# Minibinder design against a Neptuniibacter nucleotidyltransferase domain-containing protein

Target sequence: MTNQQLAKQLGINTATLLDLQQILSTHLSSKNIVNAFGSRSRGNAKKFSDLDLCITGDSLSYTQLAKIKEELSESDIPIFVEVTQETDLSDSFKQAIKEDFINIPF

Starting binder sequence: PSESERARIRAETRALRVEALAARDHVKNRGPTDKAGLMILRVLKKLNFRAGSDAALASYFKLRDGDISIDDALDELLAVVRALLQ

Folding the sequences together gives this model.
């Protein structure tokens, strides 16, 4: 999926997607995978809805996760980006959201 | 909050006022478009994070959830800016 196709699927503009990808690349390694889930991954989000992300792979400390959340809040990204790591989720919630996963490369 | 923290907040708010006025100008020139709404959300988010404005966060959620119009959200944004610069 191209960045243009991904931005369209998520209902965000390409500049927002690039800003997100830059922040992810600054804080995460090649051992991490980021997936969008929720209404934006299903293509039926309201225009101002939050973007929901799940981080998998190498586990992040509380401090590492907090720094990502802080940079997202500091950025020009206009919507809230909700960040959760997989290891913090219940098994039932993980199973429920996996059908929605759309990979965000970084 | 200390006097240096108030000065920091005023400086952050002055910088964000530029963006708030850009959103106002967009609404004036192009109407309350979705782009205007995103500009307003961006500034409200930054006012909460950088200037500590809980009022900005409340306005953010109202606009996000469709509880107020884009025009009303702009009015609230400008009011928050004015209050922080008093």
């Amino acid at each position: 999926m191209t960045n243009q196709q991904l931005a369209k699927q998520l209902g965000i503009n390409t500049a927002t997607l690039l800003d997100l990808q830059q922040i992810l690349s600054t804080h995460l390694s090649s051992k991490n995978i980021v997936n969008a889930f929720g209404s934006r991954s299903r293509g039926n989000a309201k225009k101002f809805s939050d973007l929901d992300l799940c981080i998998t792979g190498d586990s992040l400390s509380y401090t590492q996760l907090a720094k990502i959340k802080e940079e997202l809040s500091e950025s020009d990204i206009p919507i809230f980006v909700e960040v959760t790591q997989e290891t913090d989720l219940s098994d039932s919630f993980k199973q429920a959201i996996k059908e929605d996963f759309i990979n965000i490369p970084f | 909050p200390s006097e240096s923290e108030r000065a920091r907040i005023r400086a952050e708010t002055r910088a964000l006022r530029v963006e708030a006025l850009a959103a106002r100008d967009h609404v004036k020139n192009r109407g309350p478009t979705d782009k205007a709404g995103l500009m307003i959300l961006r500034v409200l988010k930054k006012l909460n994070f950088r200037a500590g404005s809980d009022a900005a966060l409340a306005s953010y959620f109202k606009l996000r959830d469709g509880d107020i119009s884009i025009d009303d959200a702009l009015d609230e944004l400008l009011a928050v800016v004015r209050a922080l610069l008093q």

All structures and binding outcomes here are computed predictions, not laboratory measurements.

## 1. Phe49→Arg

Binder Phe49, in helix 2, rests against target Glu70, Ser73 and Glu74. With arginine there, predicted binding is reduced. The variant cannot be placed reliably on the target, so contacts do not explain why a positive charge near these glutamates fails to help. The starting design remains the parent sequence.

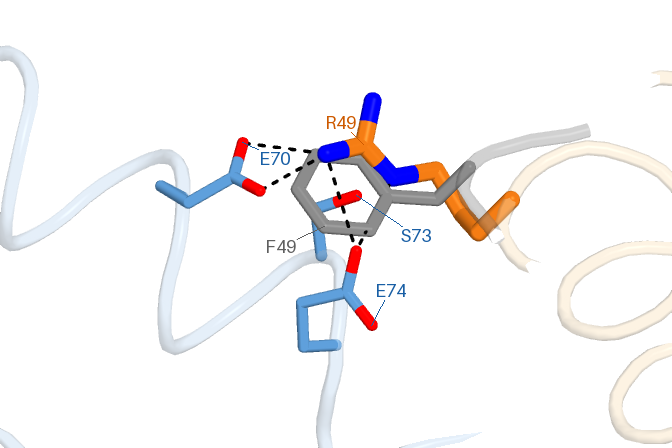
Phe49→Arg beside target Glu70, Ser73 and Glu74, with the old side chain gray, the new one orange and target residues blue. In every panel, a dashed line is a polar contact in that particular model; the description keeps to bonds found in a majority of the models.

## 2. Arg14→Glu

Binder Arg14, in helix 1, has no consistent contact with the target. Reversing its charge leaves predicted binding essentially unchanged. Glutamate also stays clear of the target, which probably explains the tolerance. The replacement is not kept.

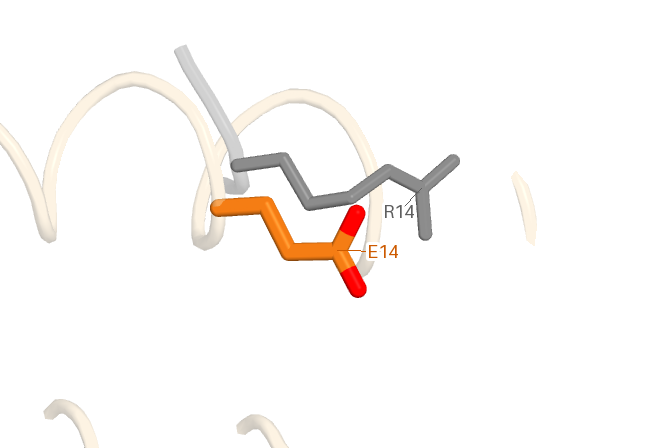
Arg14→Glu, with no target residue near enough to draw.

## 3. Arg64→Lys

In helix 3, binder Arg64 lies against target Phe48 and forms a salt bridge with target Asp50. The lysine variant ranks worse and is dropped. Its binding mode is uncertain, but the result suggests that arginine supplies more than a positive charge.

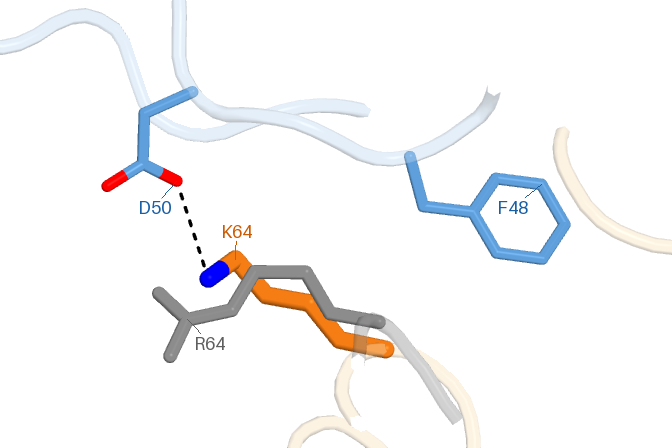
Arg64→Lys near target Phe48 and Asp50.

## 4. Phe49→Ala

This replacement trims the binder ring that meets target Glu70, Ser73 and Glu74 to a methyl group. Predicted binding is greatly improved, and the variant becomes the parent sequence.

Ala49 still touches Ser73 and Glu74. Binder Lys46 shifts its close contact from target Asp76 to Ser75 while keeping its salt bridge to Asp76, and binder Glu19 comes near the like-charged Asp76. A small, helix-favoring residue may let helix 2 settle better against this polar surface.

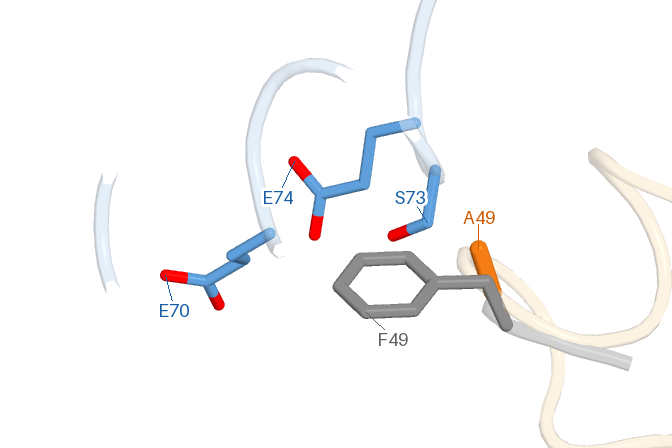
Phe49→Ala beside target Glu70, Ser73 and Glu74.

## 5. Ala49→Thr

Binder Ala49 sits against target Ser73 and Glu74. Threonine in its place ranks far worse, so alanine stays.

Thr49 hydrogen-bonds to the Ser73 backbone but loses Glu74. Binder Lys46 moves back from target Ser75 to Asp76, and binder Tyr60 loses its hydrogen bond to the target Pro78 backbone. Threonine branches close to the backbone and suits helices poorly, which may disturb the fit beyond its own position.

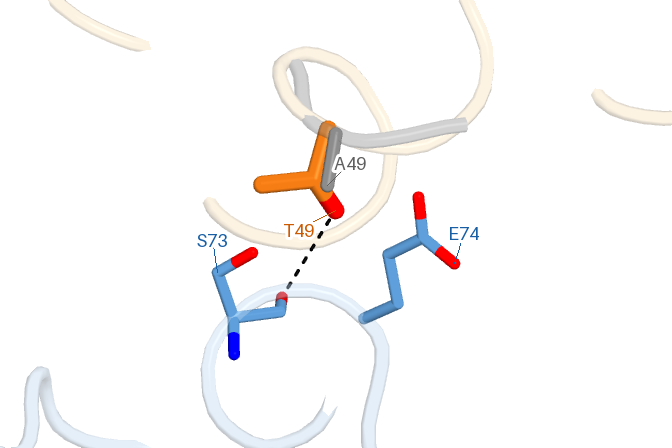
Ala49→Thr beside target Ser73 and Glu74.

## 6. Lys45→His

From helix 2, binder Lys45 hydrogen-bonds to the backbone of target Leu72, Ser73, Ser75 and Ile77, and runs alongside Pro78 and Phe80. Histidine sharply reduces predicted binding and is rejected.

No dependable arrangement of the complex emerges. Lysine's ammonium group suits the backbone carbonyls exposed where a target helix ends, and the shorter, mostly neutral histidine probably cannot engage them together.

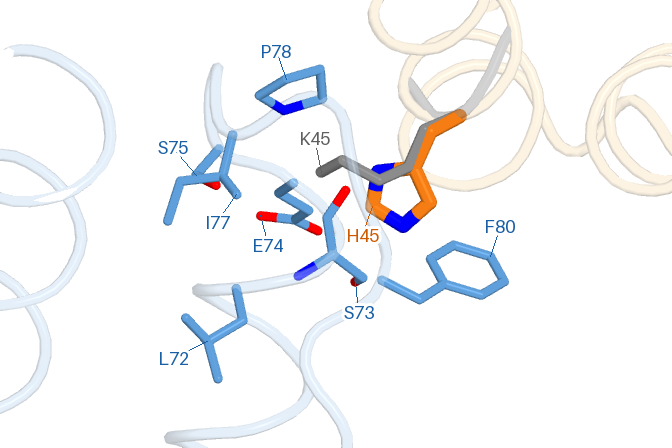
Lys45→His, laid onto the parent's pose, with target Leu72, Ser73, Glu74, Ser75, Ile77, Pro78 and Phe80.

## 7. Arg64→Lys with Ala49 present

In the current parent sequence, binder Arg64 still contacts target Phe48 and pairs with target Asp50. Here the lysine variant ranks far worse and is discarded.

Lys64 keeps the salt bridge, but both it and binder Leu63 lose contact with Phe48. Arginine's flat guanidinium group can lie against an aromatic ring, and that role likely accounts for its advantage in both backgrounds.

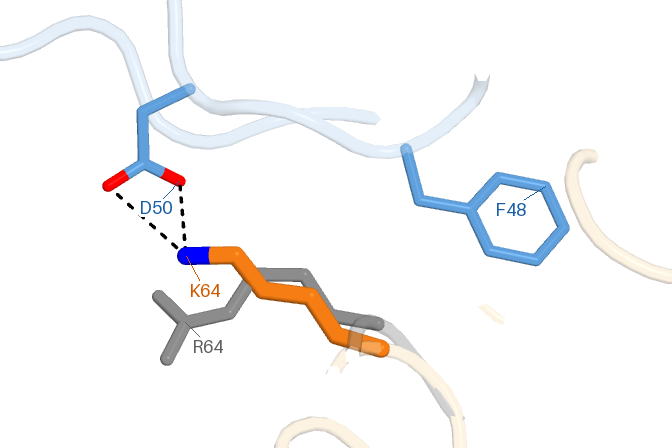
Arg64→Lys in the Ala49 background, near target Phe48 and Asp50.

## 8. Asp54→Glu

Binder Asp54, in helix 3, makes no lasting contact with the target. Lengthening it to glutamate improves predicted binding, and this variant is the new parent sequence.

Glu54 does not engage the target either, and binder Asp34 loses its salt bridge to target Lys47, so the contacts do not explain the gain. Glutamate's greater helix propensity may steady the binder.

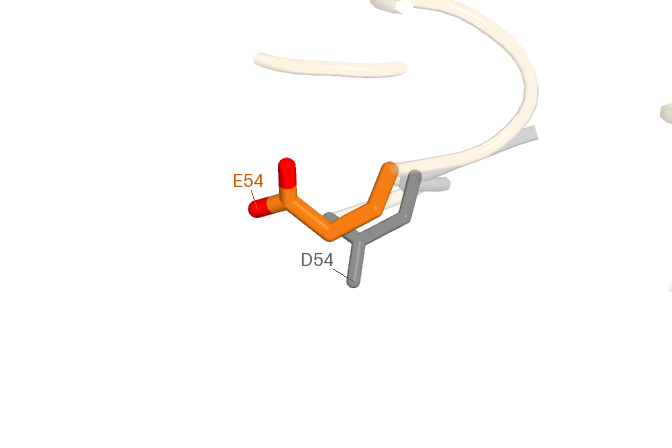
Asp54→Glu, with no target residue within drawing range.

## 9. Asp34→Glu

Binder Asp34, in helix 2, now touches target Lys47 without a salt bridge. The glutamate variant ranks about the same, and aspartate is retained. Glu34 makes the same contact, its extra reach bringing no salt bridge, so either acid seems adequate.

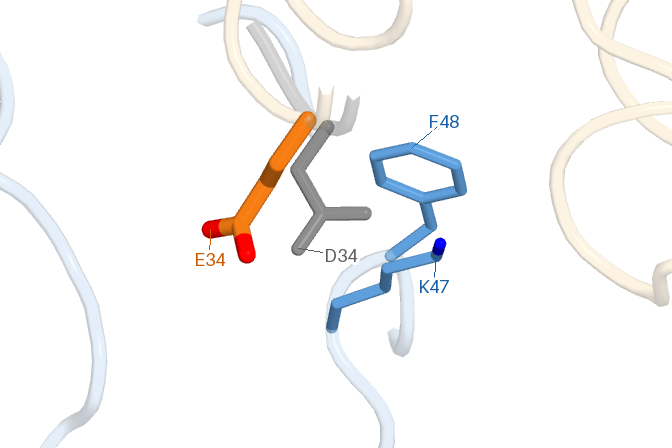
Asp34→Glu near target Lys47 and Phe48.

## 10. Leu63→Arg

Binder Leu63, in helix 3, nestles against target Phe48. Predicted binding is much reduced with arginine, and leucine stays. The model finds no trustworthy placement for the variant. Although arginine serves well at neighboring position 64, this spot probably needs a compact, nonpolar partner for the ring.

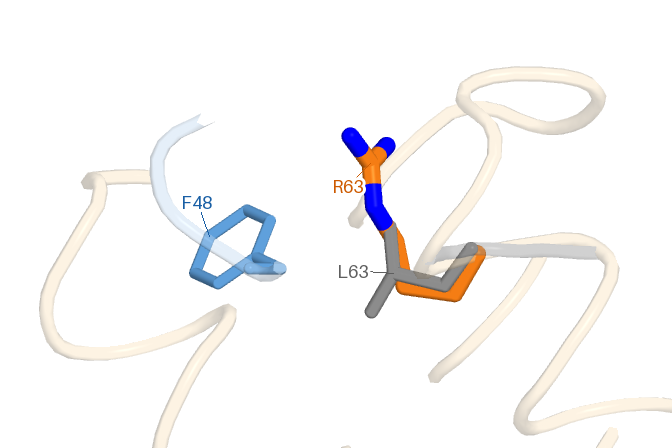
Leu63→Arg beside target Phe48.

## 11. Leu41→Asn

Binder Leu41 meets target Phe48 from helix 2. Asparagine, similar in size but polar, ranks far worse and is not adopted.

Asn41 only grazes Phe48 and Pro78. Binder Lys45 and Tyr60 lose their interactions with target Pro78, and binder Lys46 leaves target Ser75, although the Asp34 salt bridge to target Lys47 returns. Leucine's hydrophobic contact appears to hold the surrounding interface in position.

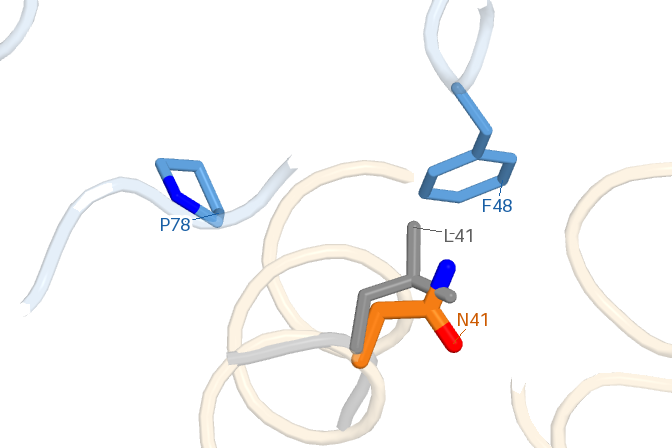
Leu41→Asn near target Phe48 and Pro78.

## 12. Phe61→Arg

Binder Phe61, in helix 3, leans on target Phe80. The arginine variant ranks better and takes over as the parent sequence.

Arg61 has no regular target contact, while binder Asp34 regains its salt bridge to target Lys47. That bridge also returned with Asn41, so it is no guarantee of improvement. Binder Lys45, Leu57 and Tyr60 still cover Phe80, perhaps leaving position 61 free for a solvent-friendly residue, but the cause of the gain is unclear.

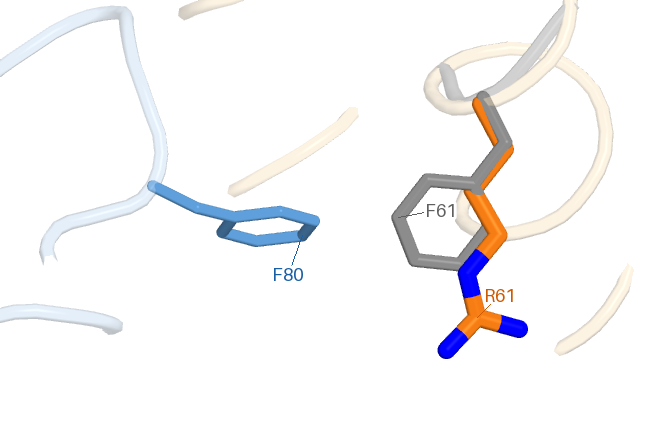
Phe61→Arg near target Phe80.

## 13. Lys46→Asp

Binder Lys46, in helix 2, touches target Ser75 and forms a salt bridge with target Asp76. Aspartate brings a large reduction in predicted binding, and lysine is kept. The complex is too uncertain to read, but the replacement likely trades attraction for repulsion near the target's acidic Glu74 and Asp76.

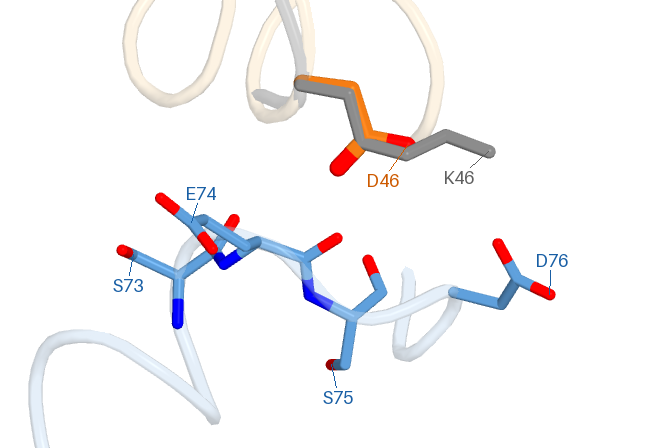
Lys46→Asp, laid onto the parent's pose, with target Ser73, Glu74, Ser75 and Asp76.

## 14. Tyr60→Pro

In helix 3, binder Tyr60 hydrogen-bonds to the backbone of target Pro78 and Phe80 and lies against Ile79 and Phe80. The proline variant ranks far worse and is set aside.

It has no well-defined position on the target. Proline removes both ring and hydroxyl and tends to break helices, so lost contacts and a distorted fold could each contribute.

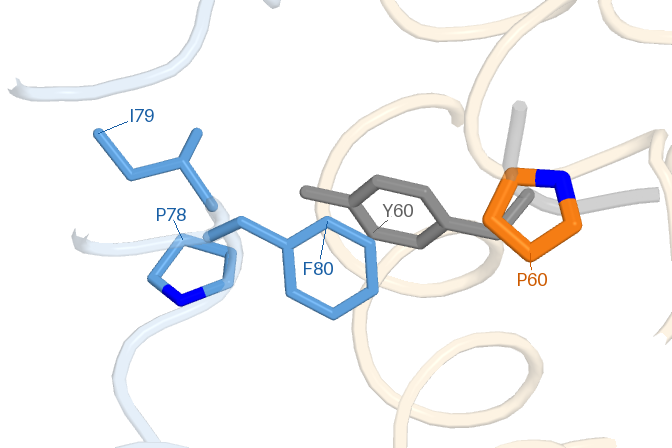
Tyr60→Pro, laid onto the parent's pose, with target Pro78, Ile79 and Phe80.

## 15. Ala49→Arg

Binder Ala49 still adjoins target Ser73 and Glu74. Predicted binding is reduced by arginine, so the parent sequence stands.

Arg49 forms salt bridges with target Glu70 and Glu74 and a hydrogen bond to Ser73, and binder Ile70 reaches target Phe48. However, binder Lys45 loses its hydrogen bond to the Ser73 backbone and its contact with target Pro78, now merely resting against Ser73. The new, probably exposed salt bridges seem not to repay that disturbance. Like phenylalanine and threonine, arginine may fit less well than alanine.

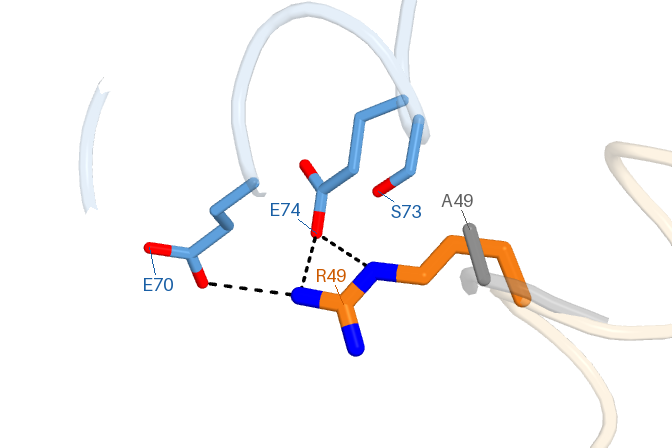
Ala49→Arg beside target Glu70, Ser73 and Glu74.

## 16. Arg42→Pro

Binder Arg42, in helix 2, hydrogen-bonds to the target Asp76 backbone and contacts Asp76 and Pro78. With proline, the variant ranks far worse and is not carried forward.

Pro42 touches only Pro78, and binder Lys45 loses its own contact with that residue. Both the missing reach to Asp76 and strain in the helix are plausible causes.

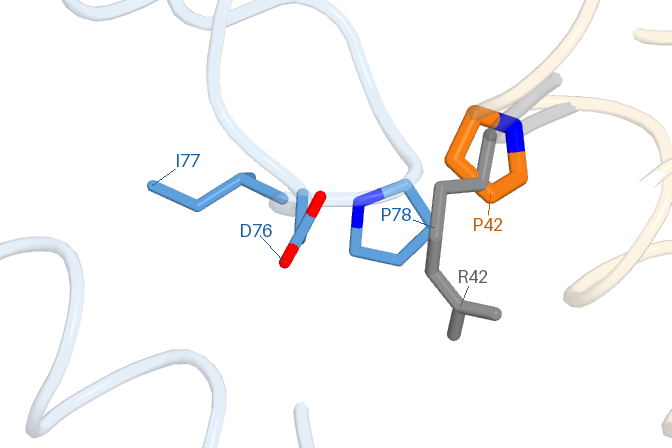
Arg42→Pro near target Asp76, Ile77 and Pro78.

## The best design

The best design carries Phe49→Ala/Asp54→Glu/Phe61→Arg. It ranks far better than the start, and its interface is predicted with confidence.

Final binder sequence: PSESERARIRAETRALRVEALAARDHVKNRGPTDKAGLMILRVLKKLNARAGSEAALASYRKLRDGDISIDDALDELLAVVRALLQ

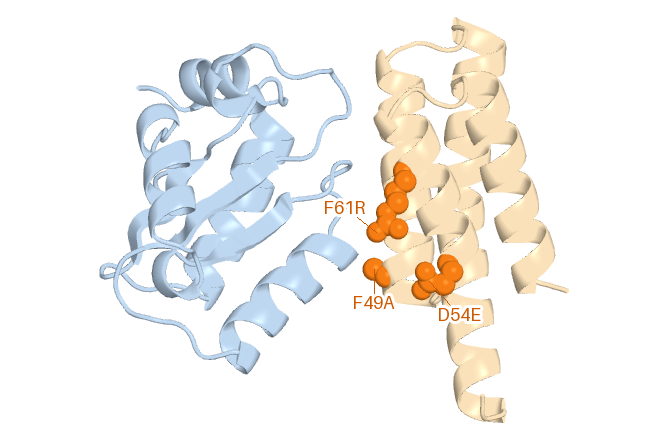
The final complex, with the target pale blue, the binder pale orange and side chains that differ from the start as orange spheres.

## What the target wants from a binder

The predictions favor hydrophobic cover for target Phe48 from binder Leu41 and Leu63, with Arg64 meeting both that ring and target Asp50. Along target Leu72 to Phe80, they favor long, positive side chains: Lys45 for the backbone carbonyls, and Arg42 and Lys46 for Asp76. Binder Tyr60 adds a ring and backbone hydrogen bonds at the Pro78 to Phe80 end. Binder Leu38, Arg50 and Leu57 also make contact but are untested.

Alanine is the preferred residue among those tried at binder position 49. Glu54 and Arg61 help without steady target contact, while positions 14 and 34 tolerate the replacements tried.

The predictions argue against bulk or branching at 49, polar residues at 41 or 63, histidine at 45, an acid at 46, lysine at 64 and proline in the contacting helices. Extra polar contacts are not favored when they disturb the interactions of Lys45 or Tyr60 with the target.